Antibody replacements at the interface with a DUF342 domain-containing protein

The target was a DUF342 domain-containing protein from Streptosporangiales: MSIEDEIRQVEEDLARLRAENKDMRDQIRTMGATDQIEISAMISQSDEQLELIAELERRRDRLMEKQKEEGAH

The starting antibody Fv was: VH: EVQLQQSGAELVRPGASVKLSCTASGFTDTVYIMHWVKQRPEQGLEWIGRIVPSAGSTRYAPKFQDKATITADTSSNTAYLQLSSLTSEDTAVYYCTRSQPRRSLVLEYWGQGTTLTVSS VL: DIQMTQTTSSLSASLGDRVTISCRASQDIFYNLNWYQQKPDGTVKLLIYYTIKLHSGVPSRFSGSGSGTDYSLTISNLEQEDIATYFCQQSWTYPYTFGGGTKLEIK

Predicted starting complex, target first:
């Protein structure tokens, strides 16, 4: 798998995770006060998903740096 | 039908190293988390650590930091647990587990377990 | 590390009974509490996640409750297939930690 292919895959994964995270945040906004446990669960899920996004962003940044090195003489 | 299939039982000598494997099938997500869990009689279940294969990033319980190395091969959907400098304390059943992105804090799927016996 | 305690290590009950298994965390885990079932053959599966949520395919006779440091798994209308060891586990902070397990036997 080329570096270009790896970057493309990570960017697709990031787009999917960011969309899922936005959906979770939107759902939390519409939940009622009687859903305390459910709200807490979704906040915990959303926060962990942000950590996954950050891990993938760091991988994307490393791949992009590697790609620059291959393109330079 | 999703499945985590673990490698077979191992019998090894003290001081050696071993590498256990866990192959996923039937999953469609490209981002996921693979964990390893140790079970000894009377010691219960211990979380060893985890890897995010698509990011290549790992995290370990402090107790296992110098014992375990978790790796993954995304092309074969396989995660690995390598244990070094084996002693009798490493005799246990080892499980792989998988978390999906929308339930990332949950050990949602479990492999069948691999028995490791360290005997002189 | 967060210590998880299941004070009852073994429990015996009759078919059709309602049993409650307790789990206590050494600090607040904010509903980040999961329950697992380990059958005698070693097979492990998730039952309940986030204190109250039933995992797909788990019978509705299983339910969870709790808050703060105190959590419970309730099994109503016990069936023969419920012979297993039940573990709680916190996912609030790394390292994840498990309770010692409660072995359920049906007499």
């Amino acid at each position: 798998m080329s570096i270009e292919d790896e970057i493309r895959q990570v960017e697709e994964d990031l787009a999917r995770l960011r969309a899922e995270n936005k959906d979770m945040r939107d759902q939390i906004r519409t939940m009622g006060a009687t859903d305390q446990i459910e709200i807490s669960a979704m906040i915990s899920q959303s926060d962990e998903q942000l950590e996954l996004i950050a891990e993938l962003e760091r991988r994307r940044d490393r791949l992009m740096e590697k790609q620059k090195e291959e393109g330079a003489h | 039908e999703v499945q985590l299939q673990q490698s077979g039982a191992e019998l090894v000598r003290p001081g050696a190293s071993v590498k256990l494997s866990c192959t996923a099938s039937g999953f469609t997500d490209t981002v996921y988390i693979m964990h390893w869990v140790k079970q000894r009689p009377e010691q219960g279940l211990e979380w060893i650590g985890r890897i995010v294969p698509s990011a290549g990033s790992t995290r370990y319980a402090p107790k296992f930091q110098d014992k375990a190395t978790i790796t993954a091969d995304t092309s074969s959907n396989t995660a690995y647990l390598q244990l070094s400098s084996l002693t009798s304390e490493d005799t246990a059943v080892y499980y792989c587990t998988r978390s999906q992105p929308r339930r990332s804090l949950v050990l949602e799927y479990w492999g069948q377990g691999t028995t490791l016996t360290v005997s002189s | 590390d967060i210590q998880m305690t299941q004070t009852t290590s073994s429990l015996s009950a009759s078919l059709g009974d309602r049993v409650t298994i307790s789990c206590r965390a050494s600090q607040d885990i904010f509903y980040n509490l999961n329950w697992y079932q380990q059958k005698p053959d070693g097979t492990v599966k998730l039952l309940i996640y986030y204190t109250i949520k039933l995992h797909s395919g788990v019978p509705s006779r299983f339910s969870g409750s709790g808050s703060g440091t105190d959590y419970s798994l309730t099994i109503s209308n016990l069936e023969q297939e419920d012979i297993a060891t039940y573990f709680c586990q916190q996912s609030w902070t790394y390292p994840y930690t498990f309770g010692g397990g409660t072995k359920l036997e049906i007499k």

Numbering runs sequentially along each chain. Antibody residues carry VH or VL, and unprefixed residues belong to the target.

The site was a helical surface rich in acidic residues. VH CDR1 and CDR2 covered L17, L52 and L56 and charged neighbours such as D13 and E55. VH CDR3 reached E20, S44 and E48, while VL lay along the stretch from I37 to E48. All structures here were predicted, and every effect on binding was a computed judgement of the interface, not a measurement. Each variant was built on the best design so far, the template.

1. The first variant paired VH V31E with VL Y31H. The valine had rested against D13, L17 and L56, and the tyrosine against I37 and S40. The modelled interface deteriorated sharply, and no reliable pose emerged. A carboxylate beside D13 and two leucines was a plausible cause, though neither replacement was tested alone.

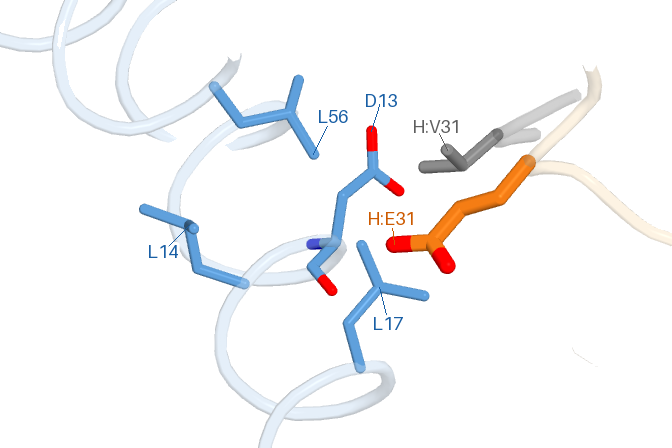
VH V31E is laid onto the earlier pose near D13, L17 and L56, with the old side chain gray, the new one orange and target residues blue. Here and below, any dashes link polar atoms that lie close in one sampled model; the description keeps to bonds found in a majority of the models.

2. Next came VH S57R, at a serine that lay against E55 and hydrogen-bonded to it. The result was a large deterioration, with no dependable placement of the antibody. Arginine might have seemed a natural partner for glutamate, but fit probably mattered more than charge here.

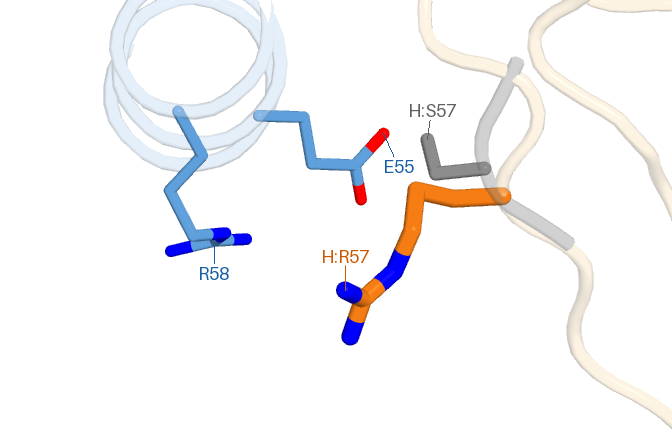
VH S57R is shown with E55 and R58.

3. VH S54Y and VL Y31Q replaced a serine whose backbone bonded to R59 and the tyrosine on I37 and S40. The modelled interface held level, and the template stayed. VH Y54 only grazed L56 and R59, while VL Q31 kept the I37 contact and hydrogen-bonded to S40, apparently an adequate substitute for the ring.

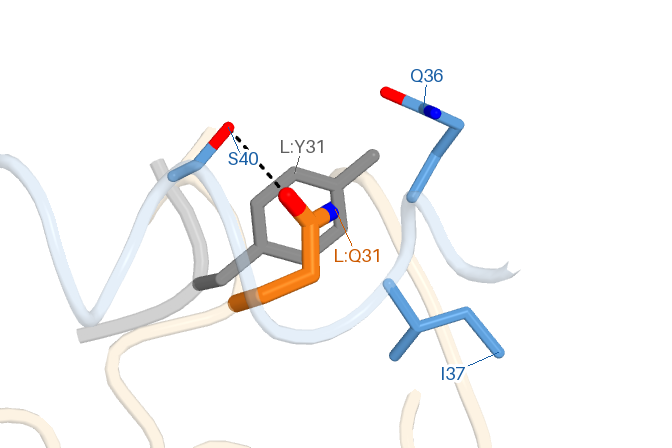
VL Y31Q is shown with Q36, I37 and S40.

4. VL Y31I changed that same tyrosine over I37 and S40, this time alone. There was no clear difference. Isoleucine settled against S40 and A41, suggesting that the position did not need an aromatic residue.

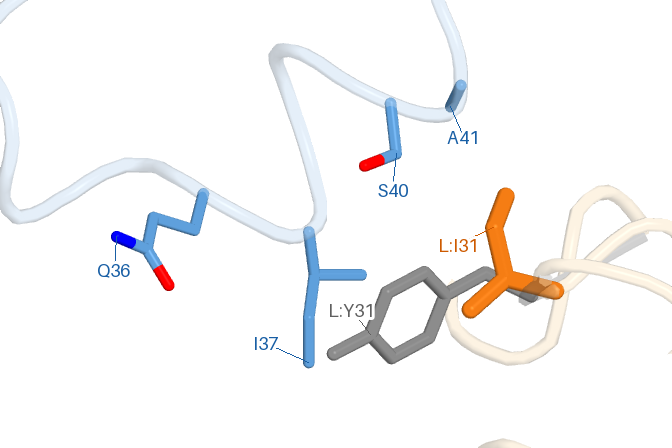
VL Y31I appears beside I37, S40 and A41.

5. VH V31Y enlarged the valine on D13, L17 and L56, while VH R102L replaced a CDR3 arginine lying against E20. The modelled interface deteriorated. The tyrosine added L52 and the leucine still met E20, but VH V52 lost its packing against L52, as did VH P101 against L17. The larger ring may have displaced its neighbours.

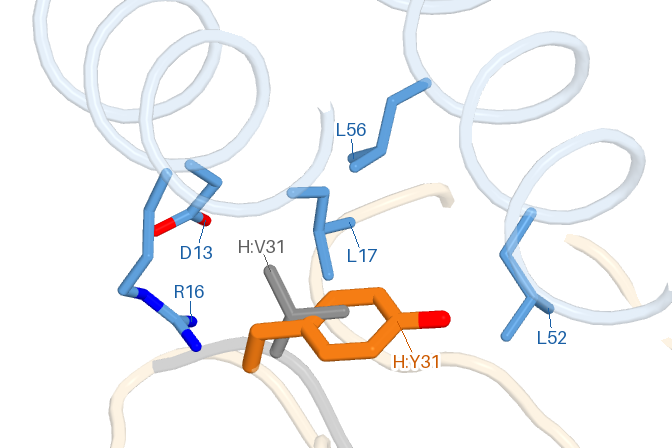
VH V31Y is drawn among D13, L17, L52 and L56.

6. Further along CDR3 came VH S104R and VH L105Q. The serine had skimmed Q45, E48 and Q49, and the leucine had leaned on S44 and E48. A steep deterioration followed, leaving no trustworthy pose. Crowding by arginine or loss of the leucine's nonpolar surface could have been responsible.

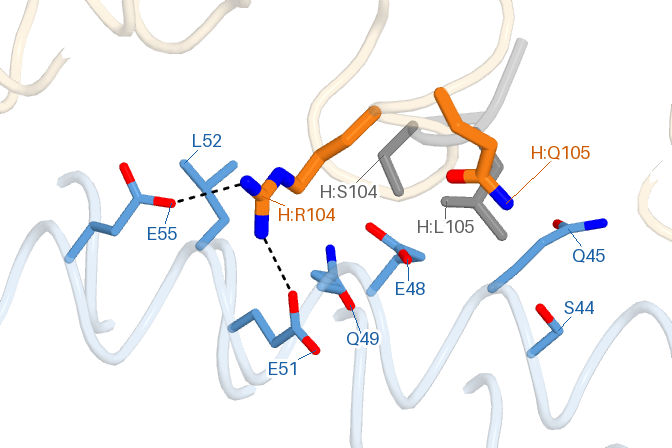
VH S104R and VH L105Q appear with S44, Q45, E48 and Q49.

7. VH T30Y replaced a CDR1 threonine that hydrogen-bonded to D13 and R16. Here the modelled interface deteriorated. Tyrosine lay against R16 but made neither bond, and VH V31 lost L56. The new packing seemed poor compensation for those polar contacts.

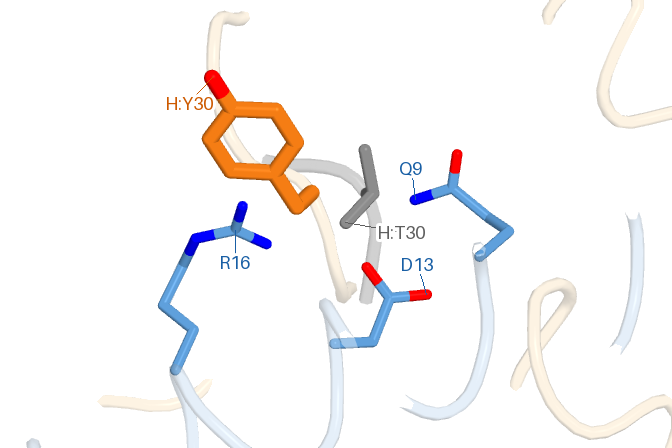
VH T30Y is shown with Q9, D13 and R16.

8. VH R102E reversed the charge of the arginine that rested on E20. The modelled interface improved, and this variant became the template. The glutamate left E20 and only brushed Q45, while VL lost some packing against Q45 and E38. These contacts did not readily explain the gain, although the loop may have settled differently.

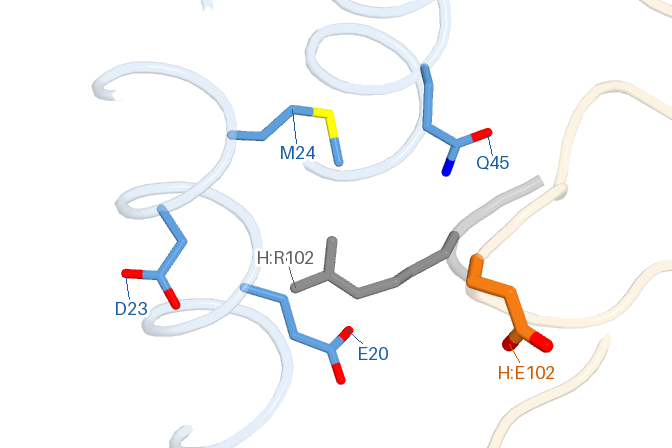
VH R102E is drawn with E20, D23, M24 and Q45.

9. VL Y31T and VL Y50R removed two tyrosines, the first on I37 and S40, the second touching A41 and bonding to Q45. The modelled interface deteriorated badly. Neither new residue held a consistent contact, and the salt bridge from VL K53 to E38 disappeared. Since VL position 31 had tolerated other residues, suspicion fell on the arginine or on losing both rings together.

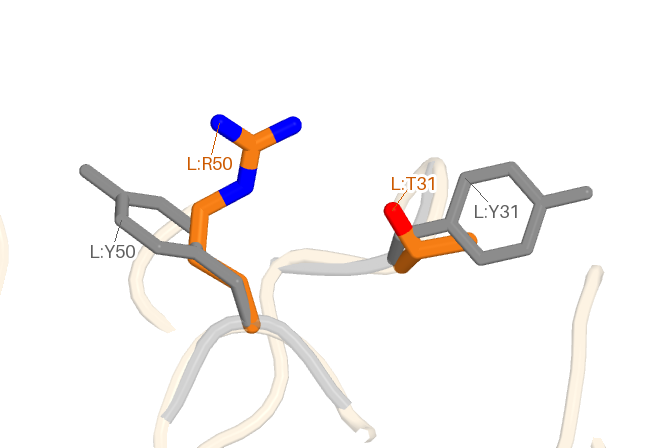
VL Y50R and VL Y31T are shown with the old binder laid onto the new pose.

10. VH S57D and VL Y31K put charges in place of the serine bonded to E55 and the tyrosine on I37 and S40. The deterioration was severe, and the antibody could not be placed with confidence. Repulsion between aspartate and E55 was a likely reason, though the lysine may have contributed.

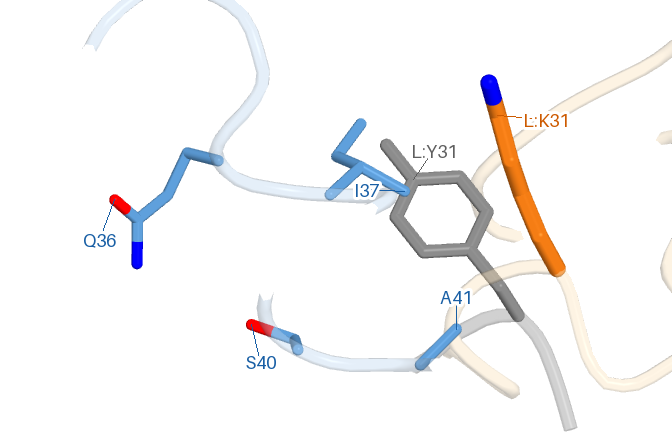
VL Y31K appears beside Q36, I37, S40 and A41.

11. VL N32I replaced an asparagine hydrogen-bonded to S44, and VL I52N an isoleucine against I37. On balance, the modelled interface was unchanged. VL I32 lay against A41 and S44, VL N52 still met I37, and VH CDR3 rearranged its bonds around Q45. Gains and losses appeared to cancel.

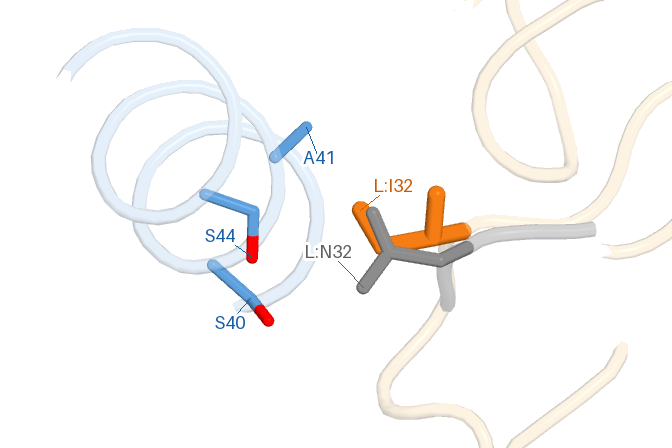
VL N32I is shown with S40, A41 and S44.

12. VL F30D exchanged a phenylalanine whose backbone bonded to S40. The variant came out about even with the template. Aspartate also hydrogen-bonded to S40, so the ring had probably contributed little.

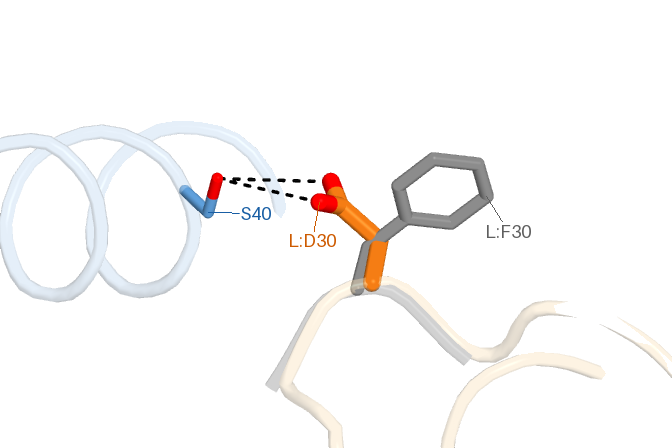
VL F30D is drawn next to S40.

13. VH P101A came with VL Y50S. The proline's backbone had bonded to Q45, and the tyrosine had contacted A41 and Q45. Together they improved the modelled interface, and both entered the template. Alanine kept the backbone bond, the new serine scarcely reached I37 and A41, and VH S54 gained a backbone bond to R59, although VH E102 came near the like charge of E20. A more flexible loop or reduced bulk may have eased the fit, but neither replacement could be credited alone.

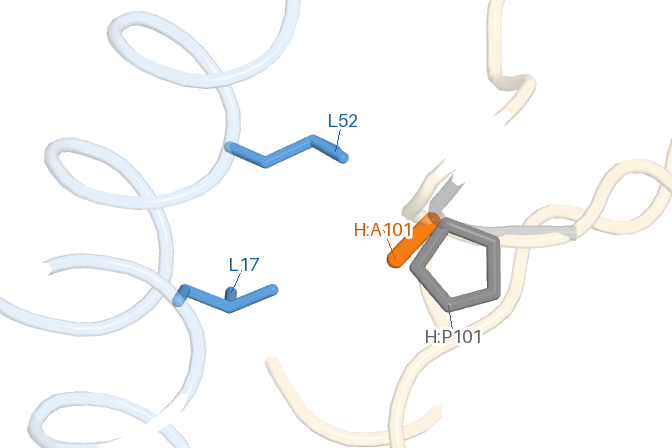
VH P101A appears with L17 and L52.

14. VH S54R and VL S50P replaced two serines, one bonded through its backbone to R59, the other just reaching I37 and A41. The modelled interface neither improved nor deteriorated appreciably. Arginine formed a salt bridge with D13 and touched L56, and proline met A41. Losing the bridge between VL K53 and E38 perhaps offset those gains.

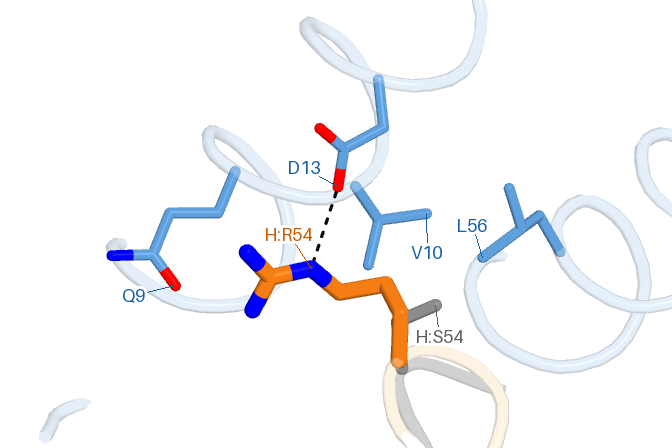
VH S54R is shown with Q9, V10, D13 and L56.

15. VH G56D changed a glycine with no lasting target contact, and VH S104L a serine that now hydrogen-bonded to Q45. The modelled interface improved, and the pair was carried forward. Leucine kept the backbone bond to Q45 and nestled against Q45, E48, Q49 and L52, while aspartate only grazed R59 and R62. VH E102 also no longer sat close to E20. The added packing was a plausible explanation, though an acid near two arginines may have helped too.

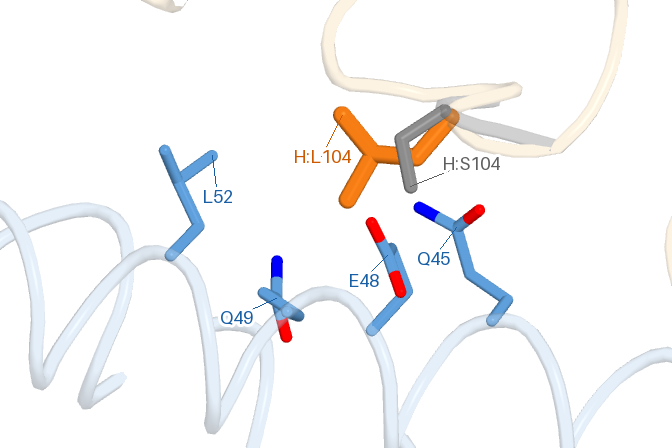
VH S104L is drawn among Q45, E48, Q49 and L52.

16. VL W92N replaced a CDR3 tryptophan that made only glancing contact with S44. The modelled interface stayed much as it was. Asparagine found no regular partner, suggesting that this position was peripheral.

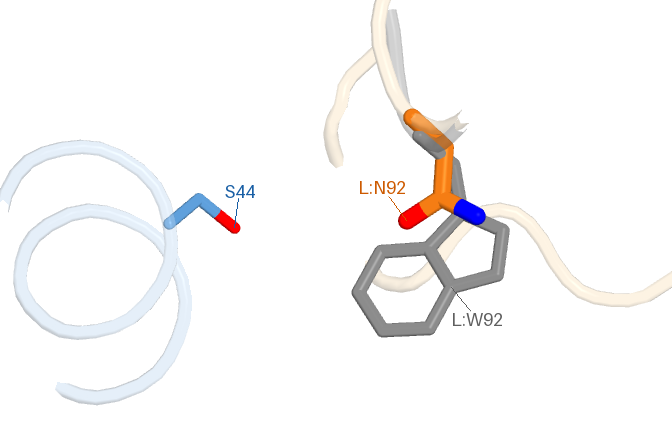
VL W92N is shown with S44.

17. VH S54A removed the hydroxyl from a serine that by then only skirted V10, D13, L56 and R59. The outcome was essentially a tie. Alanine remained loosely near V10, L56 and R59, so the hydroxyl seemed dispensable.

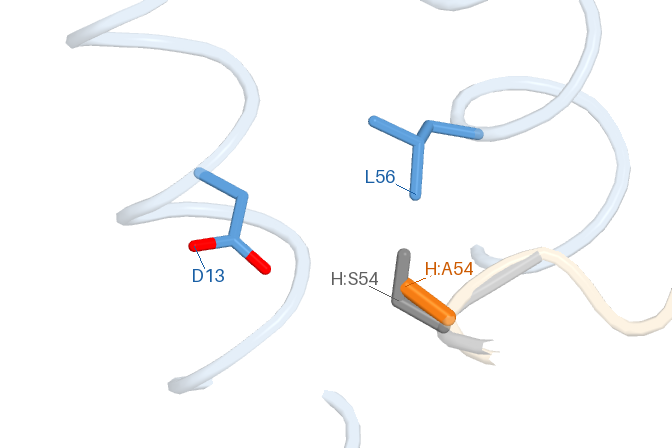
VH S54A appears with D13 and L56.

18. VH S57D was paired with VL Y31L, replacing the serine bonded to E55 and the tyrosine on Q36, I37 and S40. The modelled interface deteriorated greatly. The antibody adopted a different pose, with the aspartate near the like-charged D35 and the leucine against L17 and Q49. Both variants containing VH S57D had fared poorly, consistent with repulsion from E55, although it was never tested alone.

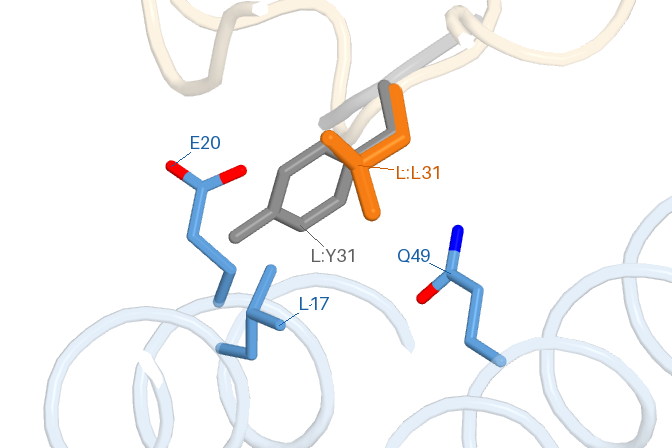
VL Y31L is shown near L17, E20 and Q49, with the old binder laid onto the new pose.

The best design was variant 15, carrying VH G56D, VH P101A, VH R102E, VH S104L and VL Y50S. Its interface was confidently predicted and greatly improved over the start.

Its sequence was: VH: EVQLQQSGAELVRPGASVKLSCTASGFTDTVYIMHWVKQRPEQGLEWIGRIVPSADSTRYAPKFQDKATITADTSSNTAYLQLSSLTSEDTAVYYCTRSQAERLLVLEYWGQGTTLTVSS VL: DIQMTQTTSSLSASLGDRVTISCRASQDIFYNLNWYQQKPDGTVKLLIYSTIKLHSGVPSRFSGSGSGTDYSLTISNLEQEDIATYFCQQSWTYPYTFGGGTKLEIK

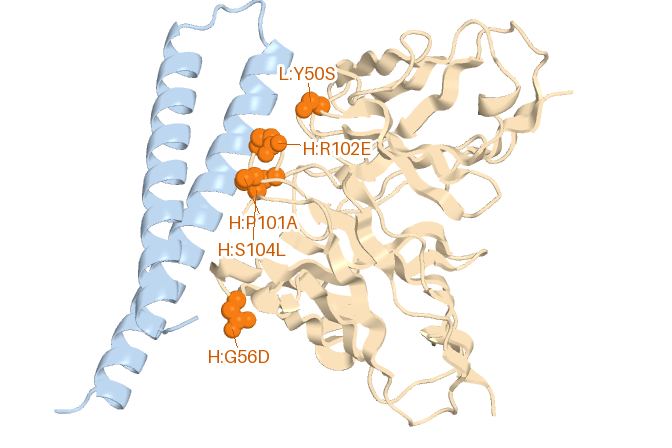
The whole final complex is shown with the target pale blue, the binder pale orange and the side chains that differ from the start as orange spheres.

So what did this target want from a binder? The predictions favored small residues where VH CDR1 and CDR2 met the helices: VH T30 bonding to D13, VH V31, VH V52 and VH A55 against the leucines, and VH S57 bonding to E55 alongside the salt bridge from VH R50. In VH CDR3, they favored backbone bonds to Q45, glutamate over arginine at VH 102, and leucines at VH 104 and 105 covering the surface from S44 to L52.

On the VL side, the favored design kept VL K53 paired with E38, VL Y94 bonded to E48, and a small residue at VL 50. VL positions 30, 31, 32, 52 and 92 and VH 54 each accepted alternatives without a predicted gain. The predictions argued most directly against tyrosine at VH 30 and arginine at VH 57. With the weaker evidence of paired replacements, they also discouraged aspartate at VH 57, acid or bulk at VH 31, arginine at VL 50, and long polar side chains at VH 104 and 105.